User: The target is a bacterial acetyltransferase (GNAT) domain-containing protein.

Target sequence: MIDIRHELSEYLYNFGGNIGYSIRPSERRKGYAKEMLRLALPYCRDDLGLSKVMISCITGNEGSRKTIIANGGIYENTLHEPDEGIDLERYWISLC

Starting nanobody, numbered sequentially along the chain: EVQLVESGGGLVQAGGSLRLSCVASGIDISNDPLAWYRQPPGNERDWVATILDDEPYYADSVKGRFTVSRDNAKNTLYLQMNSLEPEDTATYYCWDQDKRIWGQGTLVTVSS

Folding the sequences together gives this model.
């Protein structure tokens, strides 16, 4: 499942990002998440008119981190989300 | 001193080929996710290619024409660029995702 947010509130800018997704455990390690993200990026560029998107992953979630990196994500910083008590690594993907 | 140094850029005619190198000093890049980005004149840096877990990934605009690879023994990342087009003109940068360092760039100019 993938969720796309055209505009970023303060919370989305810091934590949630433009794109959220999840992969069922049985489908992990088959490259499915990387392909889903790859297909979502043209939609963000062409239909939503975004020049870049923010994507985050929980620190230690290597599957999500690798998904972002395989699609050209550049690490910016890690922020602590106070309500869930988790650290989120924030990445940007340029769509131009 | 820790640095990434790109080389191999230059002037080439459309349809030509170049091979870029990115040599790391003071760090070991053999297990890191590594990437090439490029910055066309007057524009922002665009993703070109990534090597992650020894698997290559490419931007759509270069797929089939460019090949990213690494030689861990030489601590070096490569970009083989074939069938070059004028829109490939840019300064090409090496990026180590884990160490969070950029190289200084090498200029590629493709003339028609």
């Amino acid at each position: 499942m993938i969720d796309i947010r055209h505009e970023l509130s303060e919370y989305l800018y810091n934590f949630g990002g433009n794109i959220g997704y999840s992969i069922r455990p049985s489908e992990r390690r088959k490259g499915y998440a990387k392909e889903m993200l790859r297909l979502a990026l043209p939609y963000c560029r062409d239909d939503l008119g975004l020049s870049k998107v923010m994507i985050s992953c929980i620190t230690g979630n290597e599957g999500s981190r690798k998904t972002i990196i395989a699609n050209g994500g550049i690490y910016e910083n890690t922020l602590h989300e106070p309500d869930e008590g988790i650290d989120l690594e924030r990445y940007w993907i340029s769509l131009c | 001193e820790v640095q990434l140094v790109e080389s191999g850029g230059g002037l080439v005619q459309a349809g030509g080929s170049l091979r870029l190198s990115c040599v790391a000093s003071g760090i070991d890049i053999s297990n890191d996710p590594l990437a090439w980005y490029r910055q066309p004149p007057g524009n922002e840096r665009d993703w070109v290619a990534t090597i992650l877990d020894d698997e290559p990934y490419y931007a759509d605009s270069v797929k089939g024409r460019f090949t990213v690879s690494r030689d861990n023994a030489k601590n070096t990342l490569y970009l083989q660029m074939n069938s070059l087009e004028p829109e490939d003109t840019a300064t090409y940068y090496c990026w180590d995702q884990d160490k969070r360092i950029w190289g200084q760039g090498t200029l590629v100019t493709v003339s028609s």

Expert: All structures here are computed, and every statement about binding is a prediction drawn from a modelled interface, with nothing measured.

User: What happens with D53H and R100I in the nanobody?

Expert: The modelled interaction gets much weaker. In the parent, the best design so far, D53 in CDR2 forms a salt bridge with the target's K66, and R100 in CDR3 rests against the target's Y75. Histidine gives up the negative charge and isoleucine has less reach. Either could matter, but no reliable pose emerges to separate them.

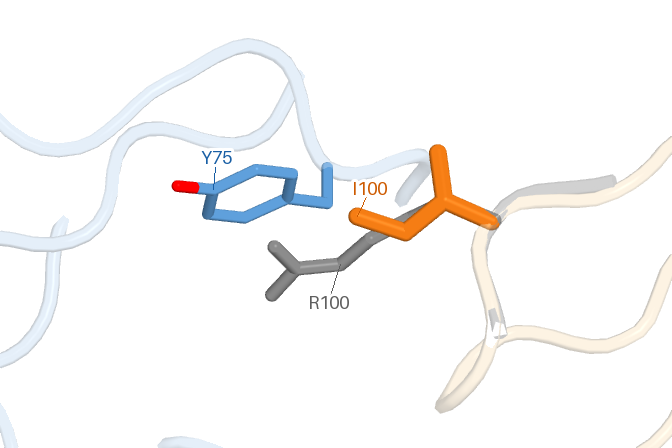
R100I overlaid on the parent's pose near target Y75, with the old side chain gray, the new one orange and target residues blue. Here and below, any dashes link polar atoms that lie close in one sampled model; the text counts only contacts that most of the models share.

User: What about P33K, T50K and Y57H?

Expert: This design's modelled interaction is far weaker, and its placement is uncertain. The parent's P33 in CDR1 and T50 in CDR2 both touch the target's I69, while Y57 in CDR2 meets target K34 and A70. Lysines plausibly suit neither the nonpolar I69 nor the positive charges nearby on that target helix.

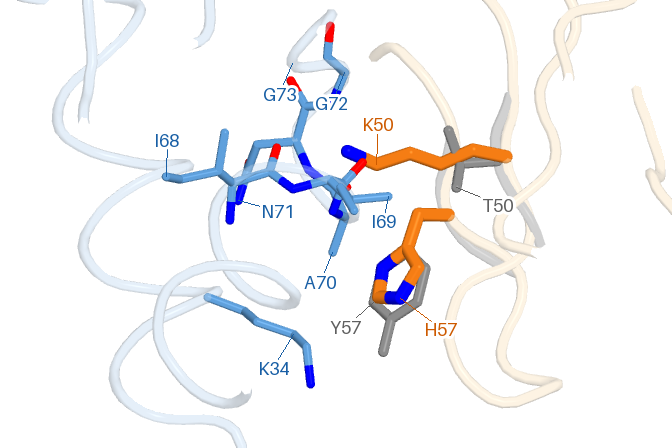
Y57H and T50K overlaid on the parent's pose, with target K34, I69 and A70.

User: And T50D with Q97I?

Expert: The modelled interaction weakens sharply. The parent's Q97 in CDR3 lies against target I69 and hydrogen-bonds to the backbone of target G73 and Y75. An isoleucine side chain cannot make such bonds, and D50 would put a charge beside I69. These are inferences, since the design finds no dependable pose.

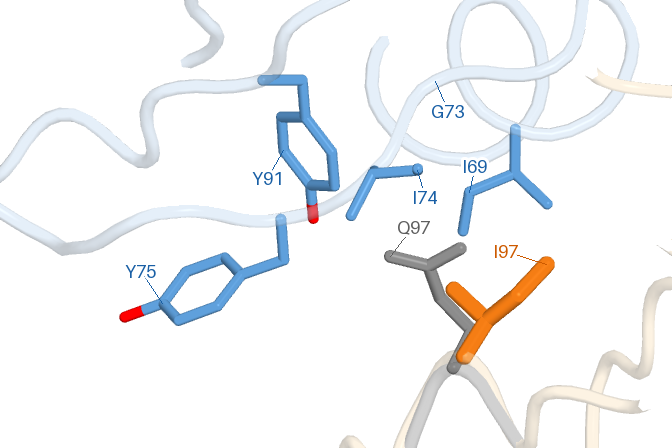
Q97I overlaid on the parent's pose, with target I69, G73 and Y75.

User: How do P33F, Y57I and D98Q fare?

Expert: They leave the modelled interaction much weaker, with no settled arrangement. The parent's D98 in CDR3 pairs with the target's R65, a salt bridge that neutral glutamine cannot keep. The design also adds bulk beside target I69 and removes the ring beside target A70, so no single swap can be blamed.

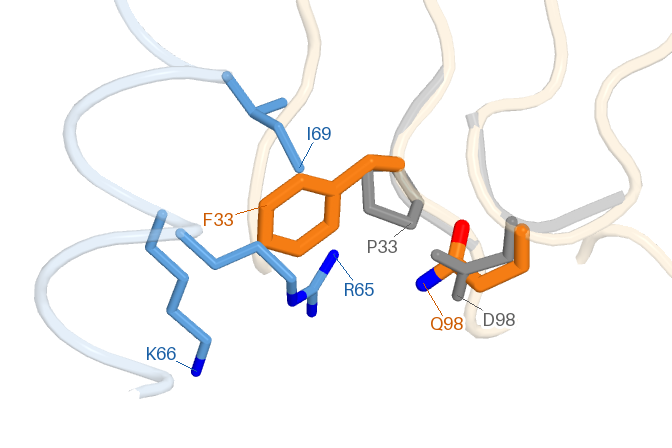
P33F and D98Q overlaid on the parent's pose, with target R65, K66 and I69.

User: What do L52F, Y57N and D98A do?

Expert: The modelled interaction becomes far weaker. The parent's L52 in CDR2 sits against target K66 and A70, where a rigid phenylalanine may fit poorly. Asparagine offers A70 less surface than tyrosine does, and alanine cannot pair with target R65. The new contacts are too uncertain to read.

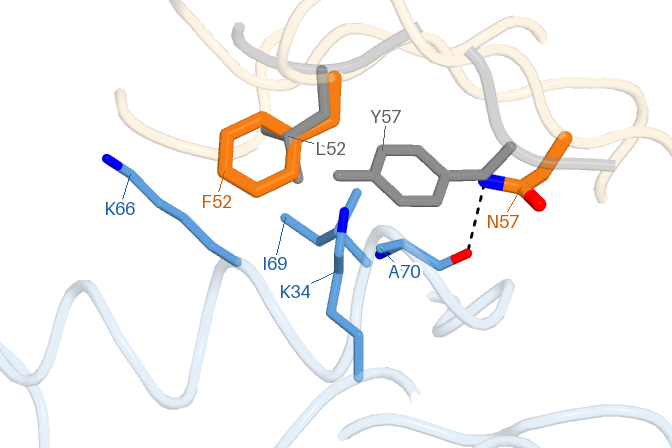
L52F and Y57N, with target K34, K66 and A70.

User: Suppose L52F comes with Y57R instead.

Expert: The modelled interaction gets weaker, again without a trustworthy pose. The parent's L52 and Y57 both cover target A70. Arginine would bring a positive charge toward target K34, which may repel it, though the phenylalanine could also be responsible.

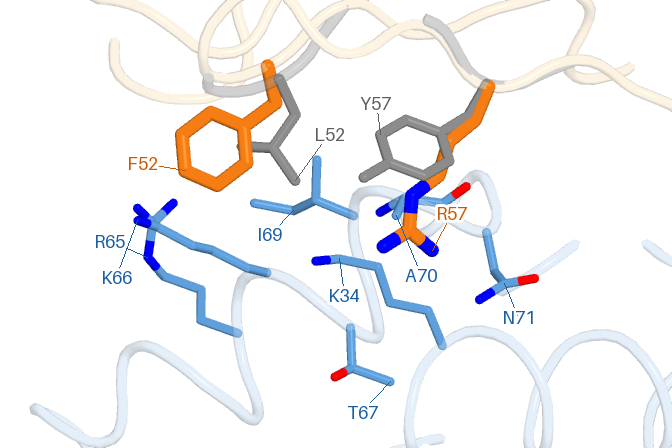
L52F and Y57R overlaid on the parent's pose, with target K34, K66 and A70.

User: What comes of P33W and Q97F?

Expert: The modelled interaction is essentially unchanged, so the parent stays. W33 reaches target R65 and K66 as well as I69. F97 loses glutamine's hydrogen bonds, but touches target I69 and Y91 and bonds to target R65 through its own backbone.

Elsewhere, the binder's L52 gains contact with target I69, and its W95 and R100 form new contacts with target Y75. Its framework Y37 loses a hydrogen bond to the target's G72 backbone, while its Y57 and W102 leave target K34 and I74, respectively. Gains and losses seem to cancel.

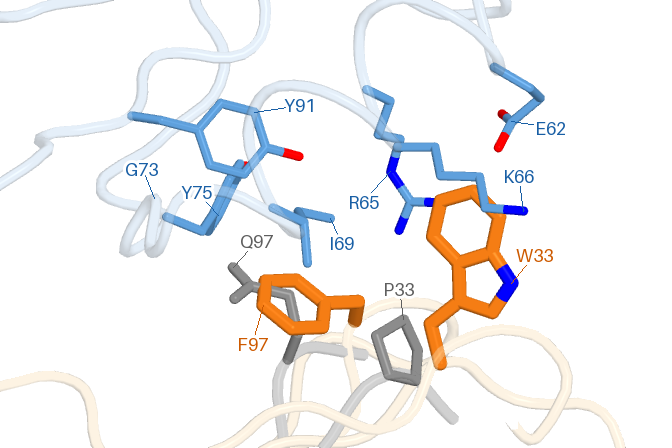
Q97F and P33W, with target R65, K66, I69 and Y91.

User: How about T50S with L52F?

Expert: A much weaker modelled interaction results. Serine lacks the methyl group of the parent's T50, which borders target I69, and phenylalanine enlarges the side chain beside target K66 and A70. The fit along this helix may be tight, but no clear pose is available to confirm it.

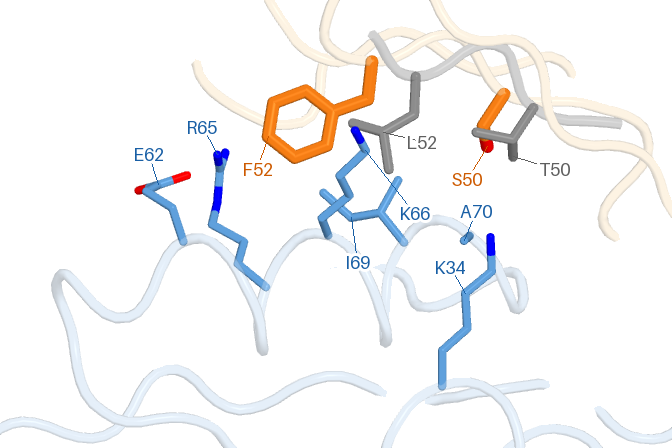
L52F and T50S, with target K66, I69 and A70.

User: And Q97E with R100Y?

Expert: The modelled interaction gets stronger, and this design becomes the parent. E97 keeps the contact with target I69 and the hydrogen bond to the target's Y75 backbone. It drops the bond to target G73 and adds one from its own backbone to target R65. Y100 lies against target Y75, as arginine did. A more negative CDR3 may suit the neighbourhood of R65, and tyrosine may complement Y75, but neither swap is isolated.

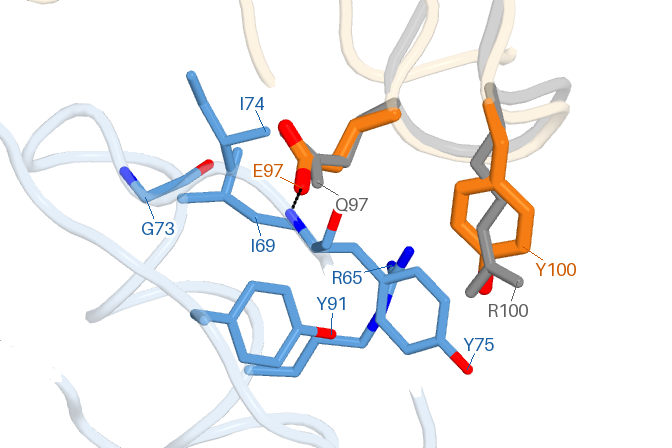
Q97E and R100Y, with target R65, I69, G73 and Y75.

User: What do T50H and D53Q do to this parent?

Expert: They weaken the modelled interaction greatly, leaving the docking unresolved. Histidine puts a ring where the small T50 meets target I69, and glutamine removes the charge that D53 offers target K66. Crowding and a lost salt bridge are both plausible causes.

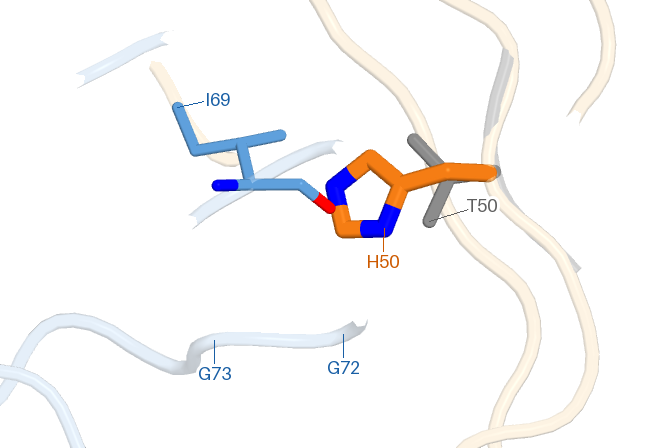
T50H overlaid on the parent's pose, with target I69, G72 and G73.

User: What about T50Y, Y57Q and D98G?

Expert: The modelled interaction is far weaker here. Tyrosine is much larger than the threonine beside target I69, glutamine replaces the ring on target A70, and glycine removes the partner of target R65 while probably loosening CDR3. No credible pose shows which matters most.

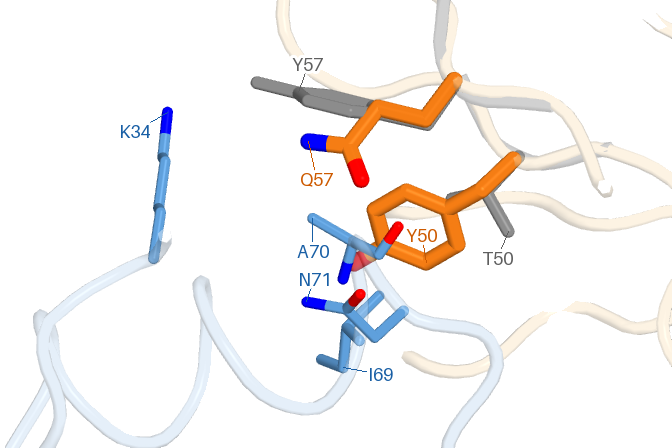
Y57Q and T50Y overlaid on the parent's pose, with target K34, I69 and A70.

User: How does a design with E55P, E97M and Y100L do?

Expert: Its modelled interaction gets much weaker, and it has no reliable placement. The parent's E55 makes no steady target contact, though proline could reshape CDR2. Methionine loses the carboxylate with which E97 can bond to the target's Y75 backbone, and leucine takes away the ring Y100 sets against that same residue.

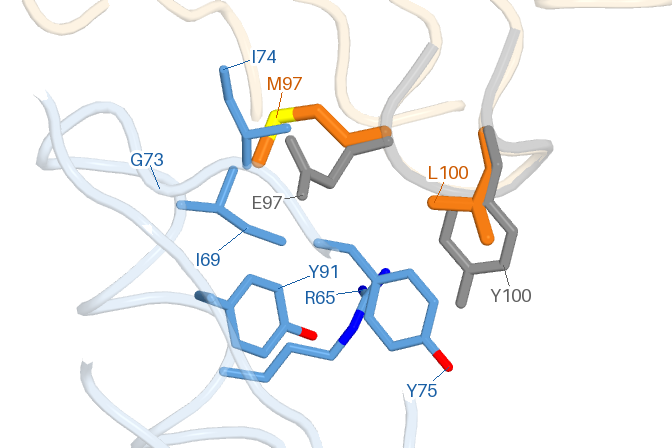
E97M and Y100L overlaid on the parent's pose, with target R65, I69 and Y75.

User: And T50Y, L52W and Y57L?

Expert: Together they make the modelled interaction far weaker. The parent's T50, L52 and Y57 line the target helix at K66, I69 and A70. Large rings at binder positions 50 and 52 may crowd it, while leucine changes the shape facing A70. Without a firm pose, that remains an inference.

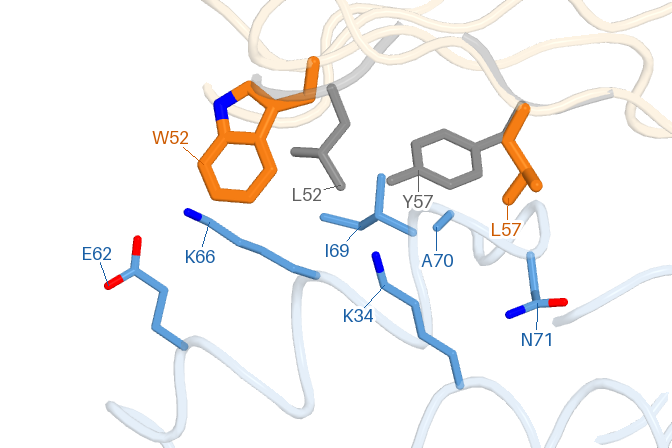
L52W and Y57L overlaid on the parent's pose, with target K66, I69 and A70.

User: What follows from Y57M, W95M and D98Y?

Expert: The modelled interaction turns much weaker, with no convincing arrangement. The parent's Y57 touches target A70, and W95 in CDR3 leans on I74 in a target strand. Flexible methionines may replace those flat rings poorly, and tyrosine cannot keep D98's salt bridge to target R65.

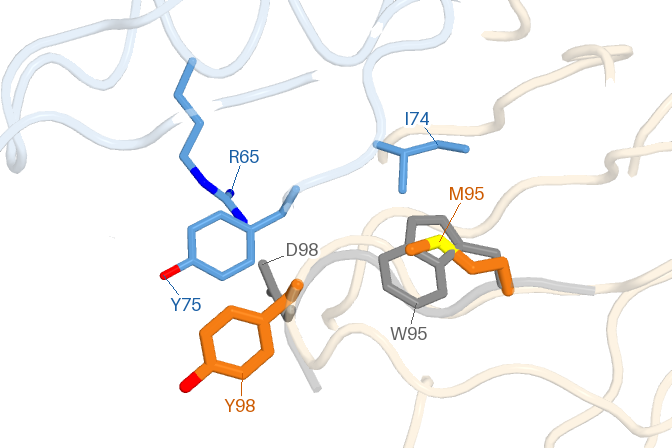
D98Y and W95M overlaid on the parent's pose, with target R65, I74 and Y75.

User: What about P33T, L52T and E97D?

Expert: This gives a stronger modelled interaction and becomes the parent. T33 stays against target I69, while T52 only grazes target K66 and leaves A70. D97 trades the backbone-mediated bonds of E97 for a salt bridge with target R65 and a hydrogen bond to target Y91, still touching I69.

The pose shifts too. The binder's T50 now hydrogen-bonds to the target's I69 backbone and touches A70, and its Y37 switches its bond from the target's G72 backbone to G73. Its framework D46 loses contact with target S94 and C96. Shorter side chains at 52 and 97 may let the nanobody settle differently, but the gain belongs to the swaps as a group.

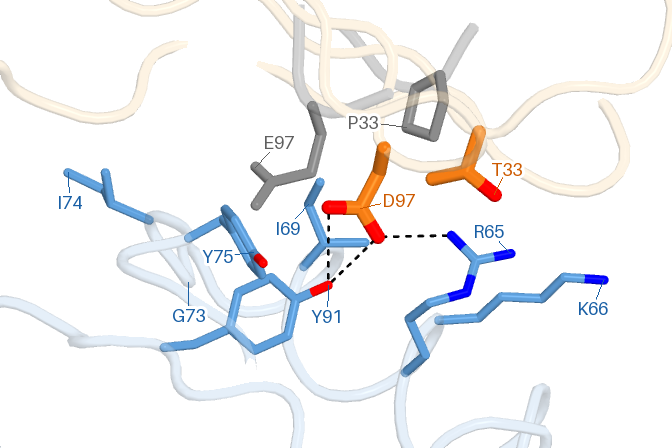
E97D and P33T, with target R65, I69, Y75 and Y91.

User: How do W95Y and Y100F compare with that?

Expert: The modelled interaction gets weaker. In this parent, W95 rests against target Y75, which the smaller Y95 only brushes. The parent's Y100 touches Y75 and hydrogen-bonds to target E89, whereas F100 touches both but has no hydroxyl for the bond. Either loss could account for the decline.

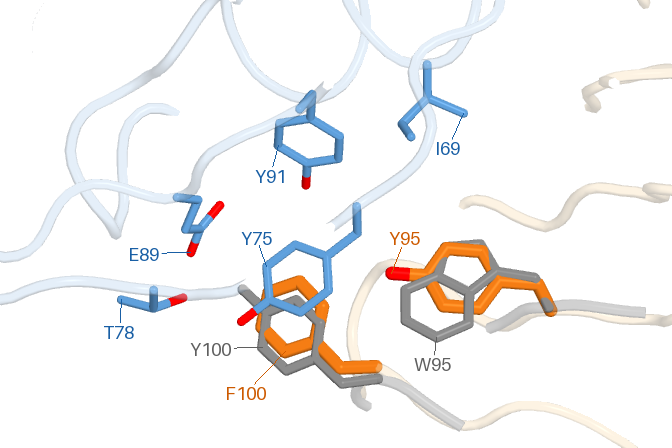
Y100F and W95Y, with target Y75 and E89.

User: And Y57F with D97I?

Expert: The modelled interaction weakens greatly, and the pose becomes unreliable. Phenylalanine lacks the hydroxyl through which this parent's Y57 bonds to target K34. Isoleucine can make neither D97's salt bridge to target R65 nor its hydrogen bond to target Y91. Both swaps remove polar groups that appear useful.

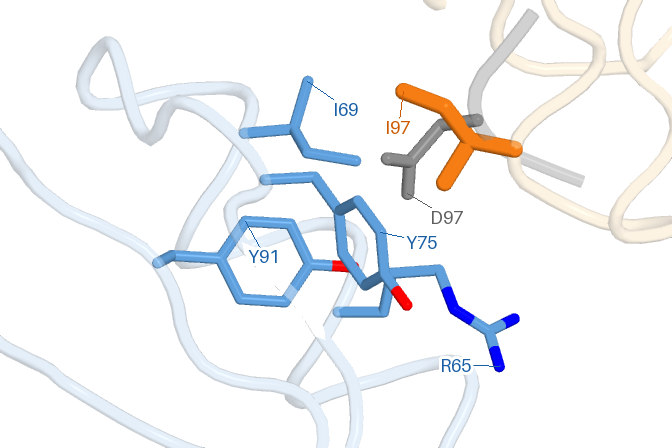
D97I, with target R65, I69 and Y91.

User: What happens with T52F, Y57I and Y100W?

Expert: Their modelled interaction is much weaker, with no well-defined docking. Phenylalanine adds bulk where the parent's T52 skims target K66. The other swaps remove the tyrosine hydroxyls that bond to target K34 and E89, and tryptophan's larger ring may not make up for that.

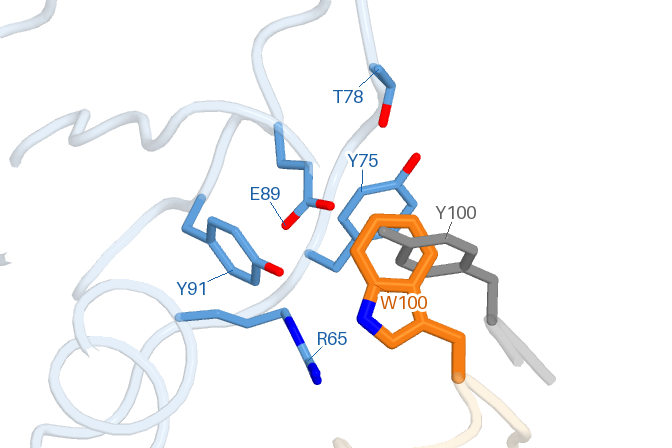
Y100W, with target Y75, T78 and E89.

User: What about D97V and Y100K?

Expert: The modelled interaction ends up far weaker. Valine cannot reproduce D97's polar links to target R65 and Y91. Lysine could in principle pair with target E89, but it gives up Y100's ring against target Y75. No dependable pose shows such a pairing.

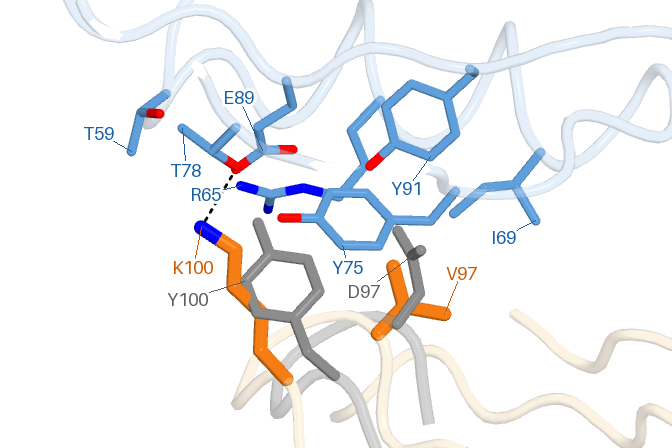
D97V and Y100K, with target R65, Y75, E89 and Y91.

User: Which design is best overall?

Expert: The one carrying P33T, L52T, Q97D and R100Y relative to the start. Its modelled interaction is far stronger than the starting nanobody's, although the predicted interface is only moderately confident.

Final sequence: EVQLVESGGGLVQAGGSLRLSCVASGIDISNDTLAWYRQPPGNERDWVATITDDEPYYADSVKGRFTVSRDNAKNTLYLQMNSLEPEDTATYYCWDDDKYIWGQGTLVTVSS

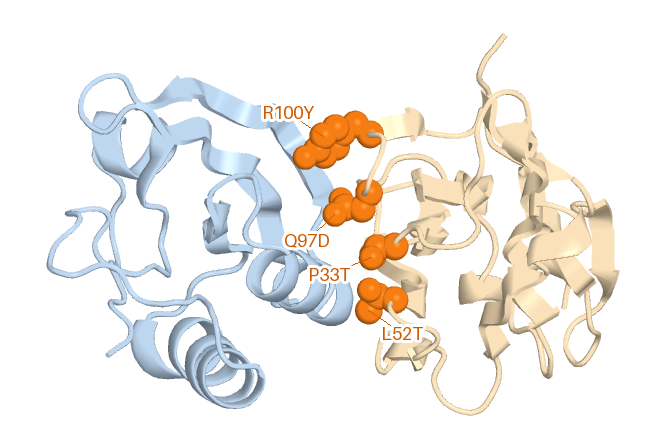
The whole final complex, with the target pale blue, the binder pale orange and side chains that differ from the start as orange spheres.

User: What does this target want from a binder?

Expert: The predictions favor a close fit around the target helix from R65 to N71, with acids facing its positive charges. Binder D53 pairs with target K66, and D97 and D98 pair with target R65, although D98 also sits near the like-charged target E62. Small binder residues T33, A35 and T50 surround target I69, with a small T52 nearby.

Aromatic side chains are favored around that core. The binder's W47 covers target A70 through G72, its Y37 and W102 meet target I74, and its W95 and Y100 meet target Y75. Tyrosine hydroxyls add hydrogen bonds, from binder Y57 to target K34, Y100 to target E89 and Y37 to the target's G73 backbone.

The predictions argue against replacing binder T50 or Y57, removing the acids at 53 and 98, placing large rings at 52, or putting aliphatic side chains at 97. Bulk is not always costly, since W33 with F97 leaves the modelled interaction about level. Every swap comes with others, so these preferences are inferred from combinations.